Side-chain swaps in a minibinder against a Rhabditida RGS domain-containing protein

Target sequence: MELRDGLEGCGRRGNIEGFAVAIRAILLSLDELLKCVPDGCLLFRTFLKGEFSDENVDFWIECEEFRKMKEGKKSTIQKAHAIYNQYIAEQSPKEVNLDSDTRAATKAALESGARLNTFSLAQTRIEQLMAKDSYRRFLKSKLFLDLLNNGSTSNGSTESSTEKLPQADHKDRGR

Starting binder, 75 residues: NIKKLINFIKKLLKILKKSKDKEAQDAEFGYTSRVKSYERALKKYGKKYYKEIKPLLKESYKETLDVVEKYLKKQ

The predicted pose of the binder on its target:
């Protein structure tokens, strides 16, 4: 029982952690990355902010959290309506792209008592949208490749590496 | 100009929306989402991020056109 689980040096150094996240993004599906690798999810969200499209991953995350709530509680029903009004209602503040059948099915599920699977169809549709489009661009992005390349040199003791993430003004602009 | 480019992308997306080809449908779904995201950003920020959004729109236009051409060749 050892060693790699408790080895803090590798897990706490930014270049090694970034490299490990990059390797996992290459090896895992988007779904697995979002569910199981919190730093990978954050990195992908940062990329989406730079493309002004982080509503997609924000919606996915909210739906995943909703599936884990307690069914039948007033707070759960209130959360379902909040998700719908933020992401699904036409002209909503963070409206995601959904086909009319998915949108209609989601509204019907919401009005039928907001069971924990209310958003499952919409969540899957947006996951597929990201997997086939923005995730492919993410894996080719400077943001991602910088983490992969810096980790492979394994020495990142220079100060210039602290700015390799494109944390310009995009991440604060209304996301 | 950005508005003219958006309108042209939307015309291309209408062509893809009529397709029964699954690849064209998937592409239309994703590229429509992108244009909506850019339109929302333009509405929210005005001209503040034109320098950042314009290249993204140009990429979206080129990719959408490439898919439309690919789809038309399959017919």
């Amino acid at each position: 029982m050892e060693l790699r689980d408790g080895l803090e040096g590798c897990g706490r150094r930014g270049n090694i952690e970034g490299f490990a996240v990059a390797i996992r993004a290459i090896l895992l599906s988007l779904d697995e990355l979002l569910k199981c690798v919190p730093d990978g999810c954050l990195l992908f969200r940062t990329f989406l902010k730079g493309e002004f499209s982080d509503e997609n991953v924000d919606f996915w995350i909210e739906c995943e959290e909703f599936r884990k709530m307690k069914e039948g509680k007033k707070s759960t029903i209130q959360k379902a309506h909040a998700i719908y009004n933020q992401y699904i209602a036409e002209q909503s503040p963070k409206e995601v792209n959904l086909d009319s059948d998915t949108r209609a099915a989601t509204k019907a599920a919401l009005e039928s008592g907001a069971r924990l699977n209310t958003f499952s169809l919409a969540q899957t549709r947006i996951e597929q949208l990201m997997a086939k489009d923005s995730y492919r661009r993410f894996l080719k992005s400077k943001l991602f490749l910088d983490l992969l390349n810096n980790g492979s040199t394994s020495n990142g003791s220079t100060e210039s590496s602290t700015e390799k993430l494109p944390q310009a003004d995009h991440k604060d602009r209304g996301r | 100009n950005i508005k003219k480019l958006i309108n042209f992308i939307k015309k291309l997306l209408k062509i893809l929306k009529k397709s029964k080809d699954k690849e064209a449908q998937d592409a239309e779904f994703g590229y429509t989402s992108r244009v909506k995201s850019y339109e929302r950003a333009l509405k929210k920020y005005g001209k503040k991020y034109y320098k950042e959004i314009k290249p993204l729109l140009k990429e979206s236009y080129k990719e959408t056109l490439d898919v439309v051409e690919k789809y038309l060749k399959k017919q």

The site on this nematode protein includes an acidic stretch around E51 and E55 with F52 in its midst, a loop from S92 to N97, and a helical face bearing R125, Q128, L129, K132, D133 and R137. The binder lays its second helix across these, while its third helix meets target E51 and F52. All structures and outcomes here are computed, so any change in binding is a prediction and not a measurement. Each mutant is compared with the parent sequence, meaning the best design up to that point.

D26G is strongly disfavored by the calculation. In the binder's second helix, D26 lies against target K132 and forms a salt bridge with it. Glycine keeps no steady contact, the pose shifts, and binder F29 loses target R125. Glycine also tends to loosen helices, which may add to the cost.

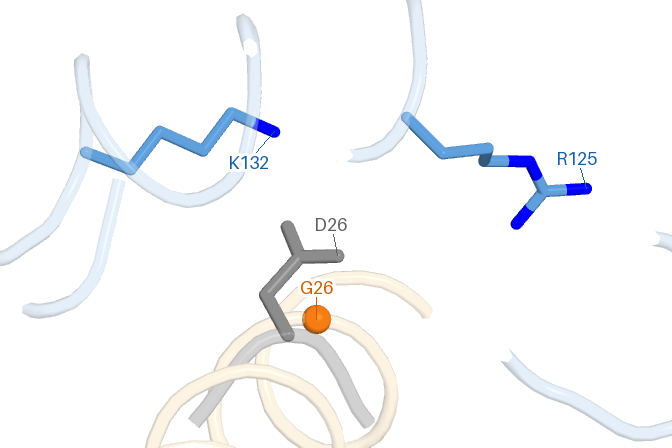
D26G beside target R125 and K132, with the old side chain gray, the new one orange and target residues blue. Here and below, any dashes link polar atoms that lie close in one sampled model; only those that persist from model to model count as bonds in the text.

With F29N, the modelled interface deteriorates. Binder F29, one turn along, rests against target N97, L98, R125 and L129. Asparagine keeps the backbone hydrogen bond to N97 and adds another, but of the packing only L129 remains. A polar bond apparently cannot replace the ring's broad surface.

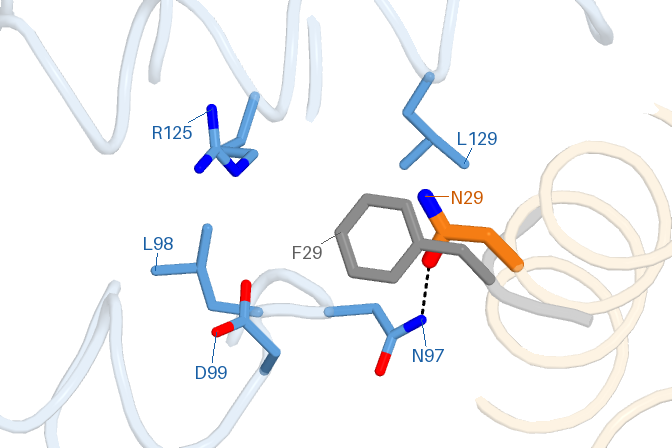
F29N with target N97, L98, R125 and L129.

F29W is predicted to be harmless but no help. Tryptophan trades packing against target N97 and L98 for Q128, keeps R125 and L129, and adds a hydrogen bond to the N97 backbone. Either aromatic ring seems to serve, and the parent keeps F29.

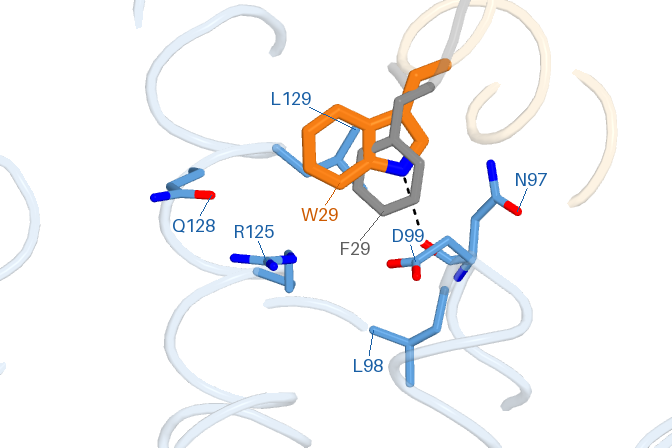
F29W among target N97, L98, R125, Q128 and L129.

D26R is predicted to be harmful. Arginine still lies against target K132, but the salt bridge gives way to neighboring positive charges, and binder F29 again loses target R125. It fares less badly than glycine, perhaps because it preserves some packing and suits a helix.

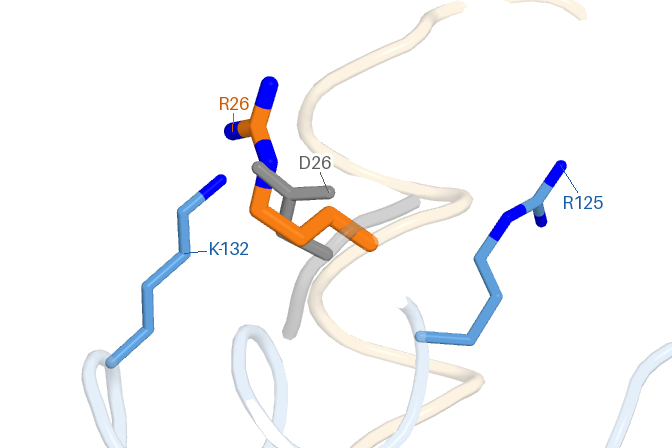
D26R near target R125 and K132.

Y38R is favored by the calculation. Binder Y38, further along the second helix, only grazes target E51, whereas arginine forms a salt bridge with it and a hydrogen bond to its backbone. These may explain the gain, although the new charge sits near target R137 and binder R34 loses its packing there. This mutant becomes the parent sequence.

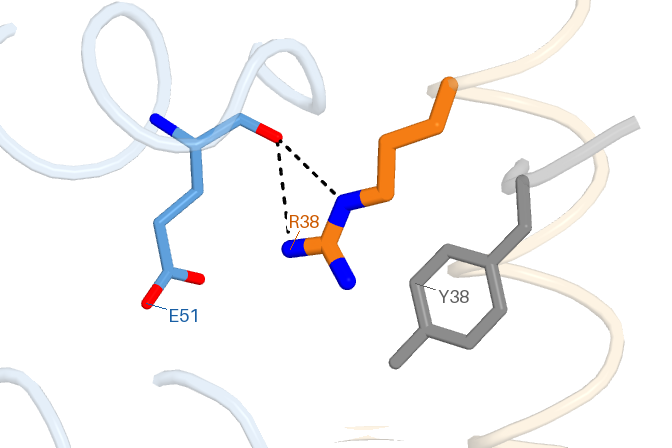
Y38R next to target E51.

For S33M+S37A+E52F, the modelled interface deteriorates sharply. Binder S33 gives up target N97 and L129, and binder S37 gives up target S53 and a hydrogen bond to E55. The binder adopts a different pose, with its new phenylalanine leaving target F52 for P166 and Q167. The small serines may matter for a close fit, but no swap is tested alone.

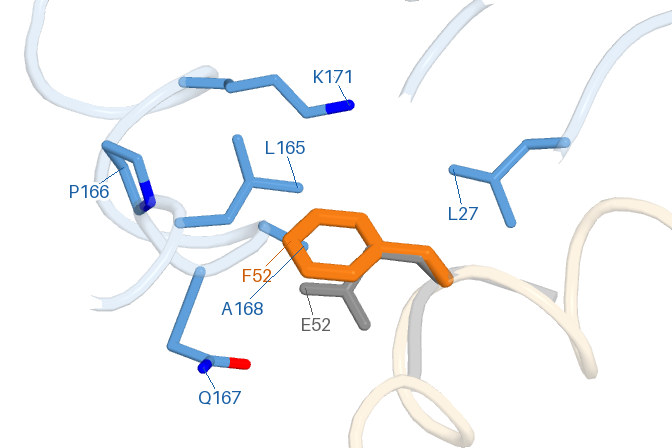
E52F near target P166 and Q167, with the old binder laid onto the new pose.

F29W+G30M+Y31L is predicted to be helpful. Binder W29 covers target R125, Q128 and L129 and bonds to the N97 backbone. Where binder G30 scarcely reached the target, methionine lies against L129, K132 and D133. Binder L31 has no steady contact, and binder K36 loses its hydrogen bond to target N97. F29W made no difference earlier, so added packing at 30 is a plausible contributor, though it is not isolated. All three swaps enter the parent sequence.

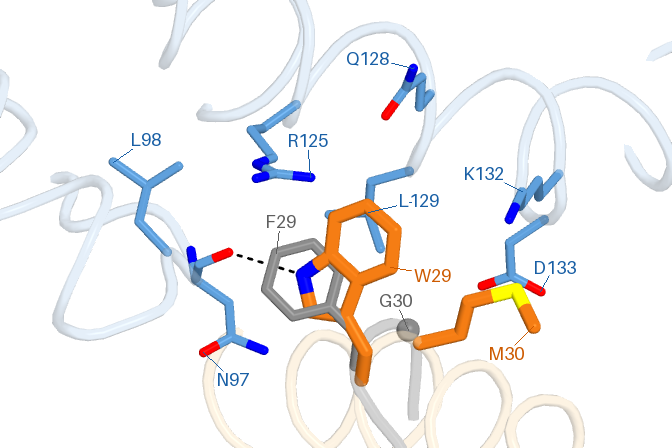
F29W and G30M with target N97, R125, Q128, L129, K132 and D133.

The calculation strongly disfavors W29L+M30Q+R40H. It cannot place this mutant reliably, so only the old contacts can be read. The swaps remove the ring and the methionine from the target's helical face, along with binder R40, which pairs with target E55 and bonds to the E95 backbone. Any of these losses could contribute.

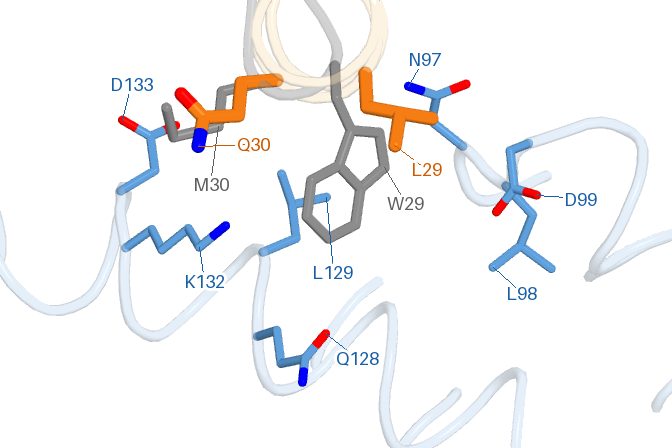
W29L and M30Q near target N97, Q128, L129, K132 and D133.

R34M+K36R+E52R is predicted to be very harmful, and it too has no trustworthy binding arrangement. In the parent, binder R34 forms a salt bridge with target D133, binder K36 just brushes target N97, and binder E52 leans on target F52. Methionine cannot make that salt bridge, which is one possible cause among several.

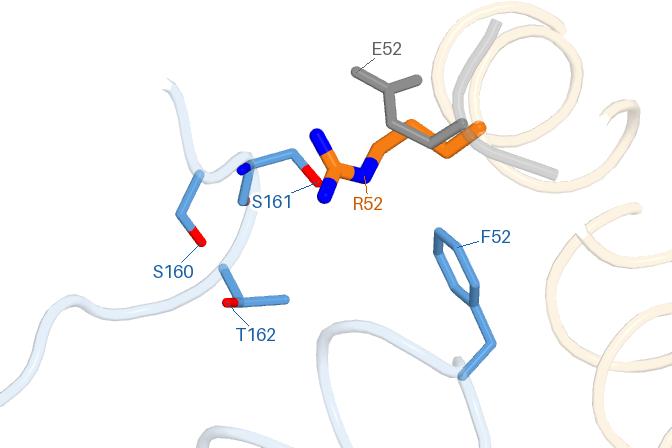
E52R near target F52, with the mutant laid onto the earlier design's pose.

With T32S+K36M+S60D, the modelled interface improves. Binder T32 and K36 had only glancing contact with target N97. Now S32 hydrogen bonds to it, as does neighboring S33, and M36 lies along target E95, V96 and N97. Position 60, in the third helix, has no steady contact before or after. Binder W29 loses the bond from its own backbone to target N97, and M30 loses target L129. A closer fit to the loop probably outweighs those losses, and the swaps are carried forward together.

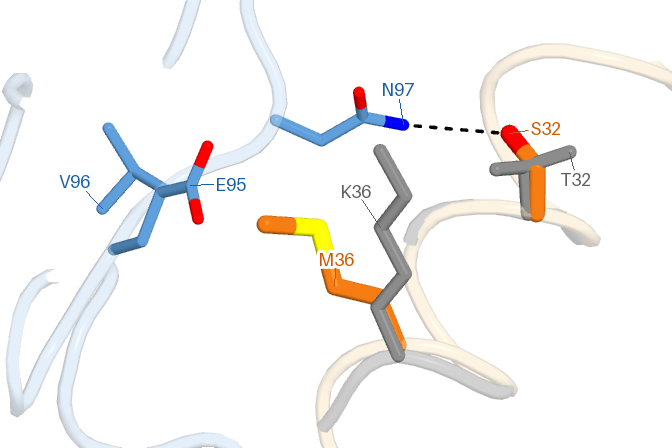
K36M and T32S at target E95, V96 and N97.

W29N+M36K+S37R is heavily disfavored by the calculation, which finds no dependable pose. Asparagine at binder position 29 was already costly alone, and lysine reverses the recent swap at 36. Arginine may also be too bulky where binder S37 fits against target S53 and E55.

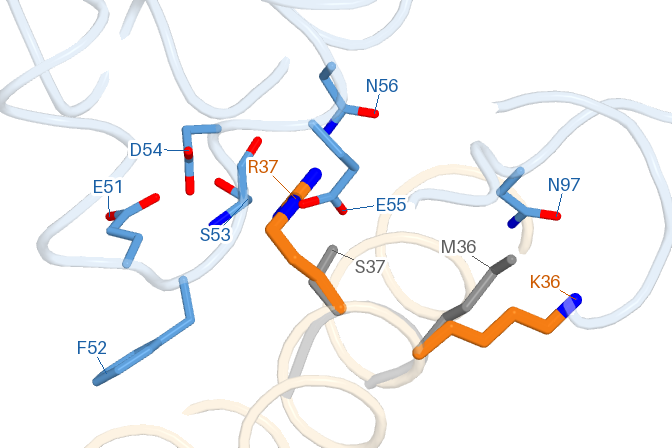
S37R and M36K near target S53, E55 and N97, with the mutant laid onto the earlier design's pose.

R34V+R40L+A41D is predicted to do serious harm. Its placement is uncertain, but the new side chains cannot form the salt bridges from binder R34 to target D133 or from binder R40 to target E55. Aspartate also puts a charge where binder A41 touches the ring of target F52. Each change is a reasonable suspect.

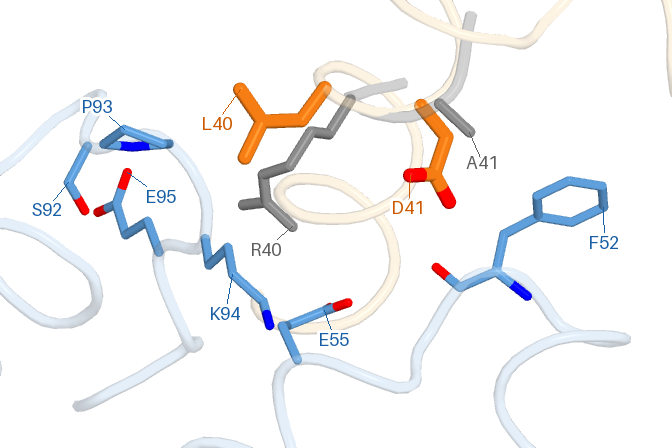
R40L and A41D near target F52, E55 and E95, with the mutant laid onto the earlier design's pose.

R38Y leaves the modelled interface about as good as before. In the current parent, binder R38 only skims target E51, with no salt bridge. Tyrosine is similarly marginal beside target E51 and F52, and binder L56 loses its packing against E51. The earlier benefit of arginine seems to depend on its surroundings, and the parent stays as it is.

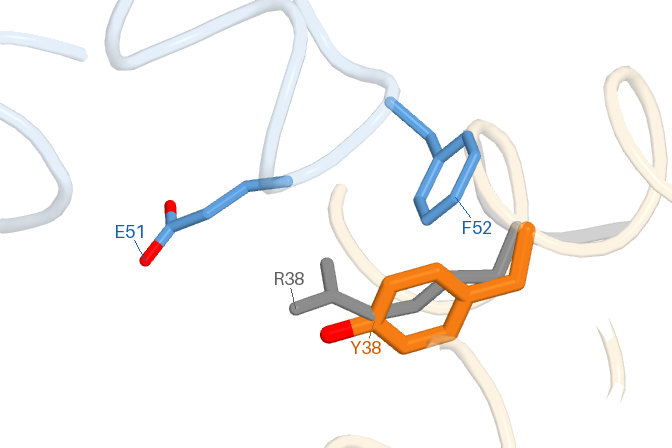
R38Y beside target E51 and F52.

N7K+M30F+R40K is predicted to be harmless, without displacing the parent. Binder position 7, in the first helix, makes no steady contact either way. F30 covers target L129 as well as K132 and D133. K40 keeps the salt bridge to target E55 and the bond to the E95 backbone, though not the one to P93. Binder D26 loses its salt bridge and W29 its hydrogen bond, so gains and losses may be cancelling.

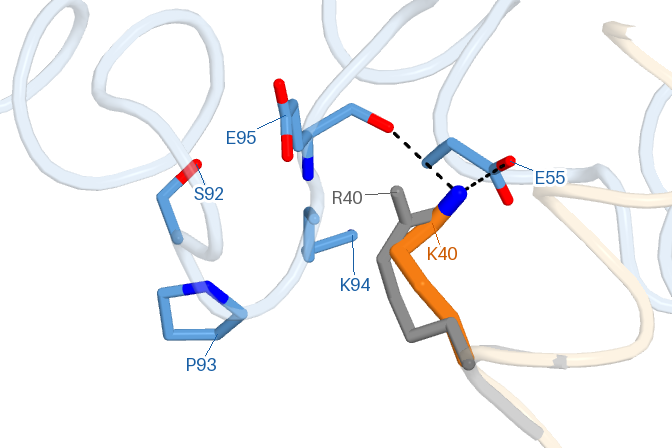
R40K with target E55, P93, K94 and E95, the old binder laid onto the new pose.

Under S32P+M36R+E52Y, the modelled interface deteriorates badly. Proline drops the hydrogen bond from binder position 32 to target N97 and probably distorts the helix, as binder S33 also loses its bond to N97 and its contact with target L129. Binder R36 exchanges packing along the loop for a salt bridge to target E95, close to the like charge of R103. Binder Y52 still meets target F52, so the contact changes point toward the second helix.

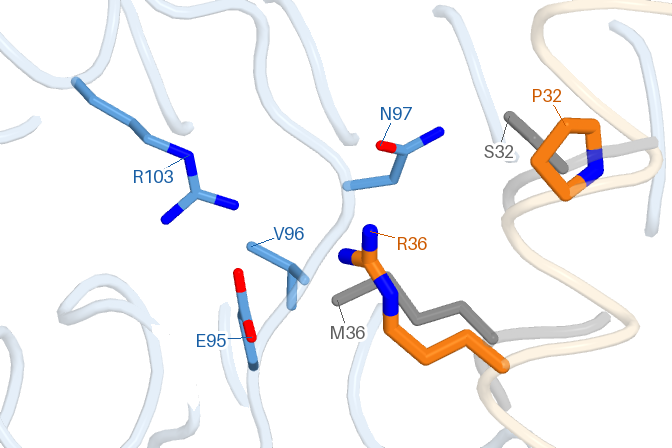
M36R and S32P near target E95, V96, N97 and R103.

W29K is strongly disfavored by the calculation. Where tryptophan covered target R125, Q128 and L129, lysine hardly reaches N97 and L129. Binder D26 loses its salt bridge to target K132, and binder S33 its bond to target N97. This single swap suggests that the ring helps seat the surrounding helix, and a positive charge near target R125 may make matters worse.

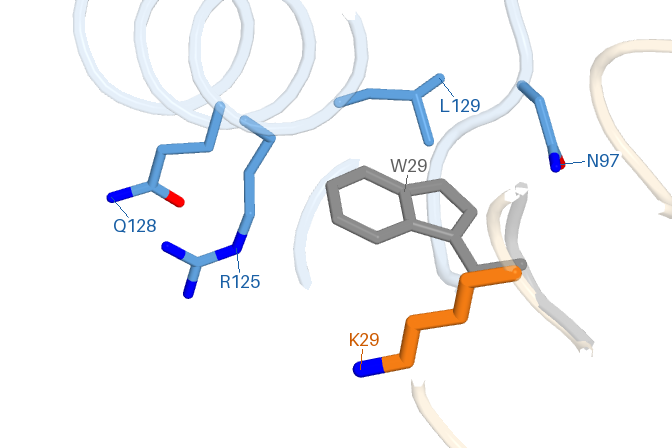
W29K with target N97, R125, Q128 and L129.

R38V comes out neutral in the calculation. Valine exchanges a faint contact with target E51 for a faint one with target R173. Together with the tyrosine result, this suggests that binder position 38 now contributes little. The parent retains R38.

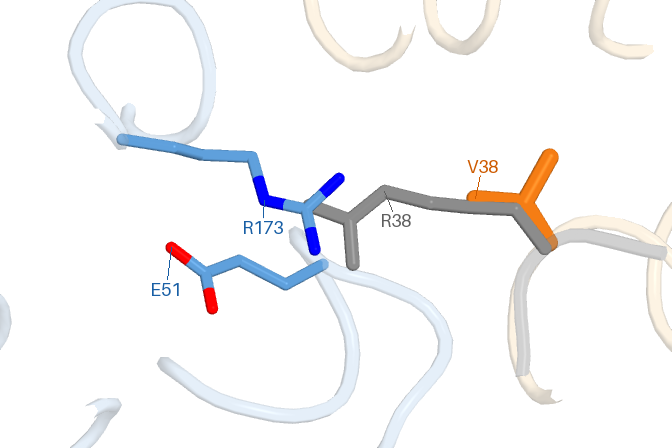
R38V with target E51 and R173.

M30Y+R40Y+E52V is predicted to be severely harmful. Binder Y30 keeps target K132 and D133, and binder V52 keeps target F52. Binder Y40, however, holds only target P93, losing the E55 salt bridge and the contacts with K94 and E95. Binder M36 also loses target V96, and binder L56 loses target E51. Position 40 is the likeliest cause, though the other swaps cannot be cleared.

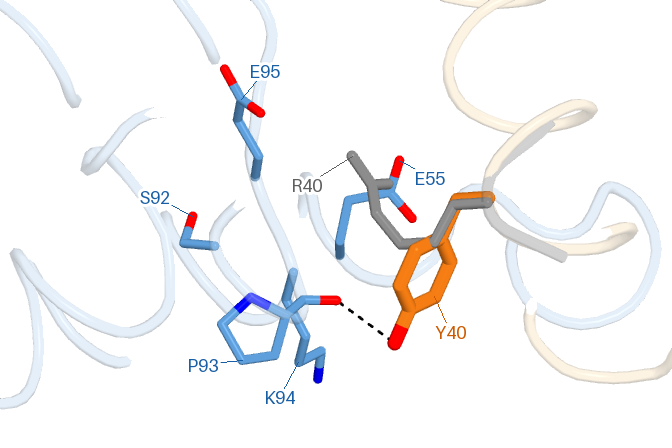
R40Y near target E55, P93, K94 and E95.

The best design overall carries F29W+G30M+Y31L+T32S+K36M+Y38R+S60D. It has a confidently modelled interface and is predicted to bind far better than the start.

Final sequence: NIKKLINFIKKLLKILKKSKDKEAQDAEWMLSSRVMSRERALKKYGKKYYKEIKPLLKEDYKETLDVVEKYLKKQ

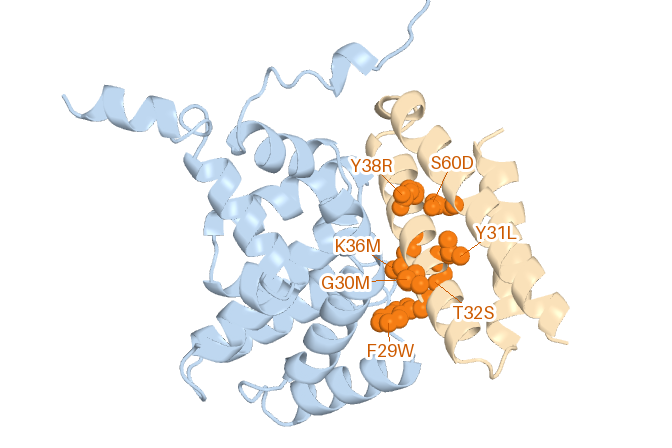
The final complex, with the target pale blue, the binder pale orange and side chains that differ from the start as orange spheres.

On the target's helical face, the predictions favor an aromatic ring at binder position 29, over target R125 and L129, and aspartate at 26, facing target K132. Single swaps support both, with asparagine or lysine at 29 and glycine or arginine at 26 best avoided. A sizeable nonpolar side chain at 30, methionine or phenylalanine, also appears to suit this face.

The other preferences rest mostly on combined swaps and are less certain. Along the target's loop, the predictions favor serines at binder positions 32 and 33 to bond with N97, and methionine at 36 to lie along E95 to N97. They also favor keeping binder R34 opposite target D133, a small polar S37 by target S53 and E55, and arginine or lysine at 40 to pair with E55. Binder A41, Y49, E52, I53 and L56 enclose target F52 in the final model, while position 38 tolerates varied side chains. Proline at 32, bulk at 33 or 37, a charge at 41 and an uncharged residue at 34 or 40 occur only in mutants the calculation strongly disfavors, so they are sensible things to avoid.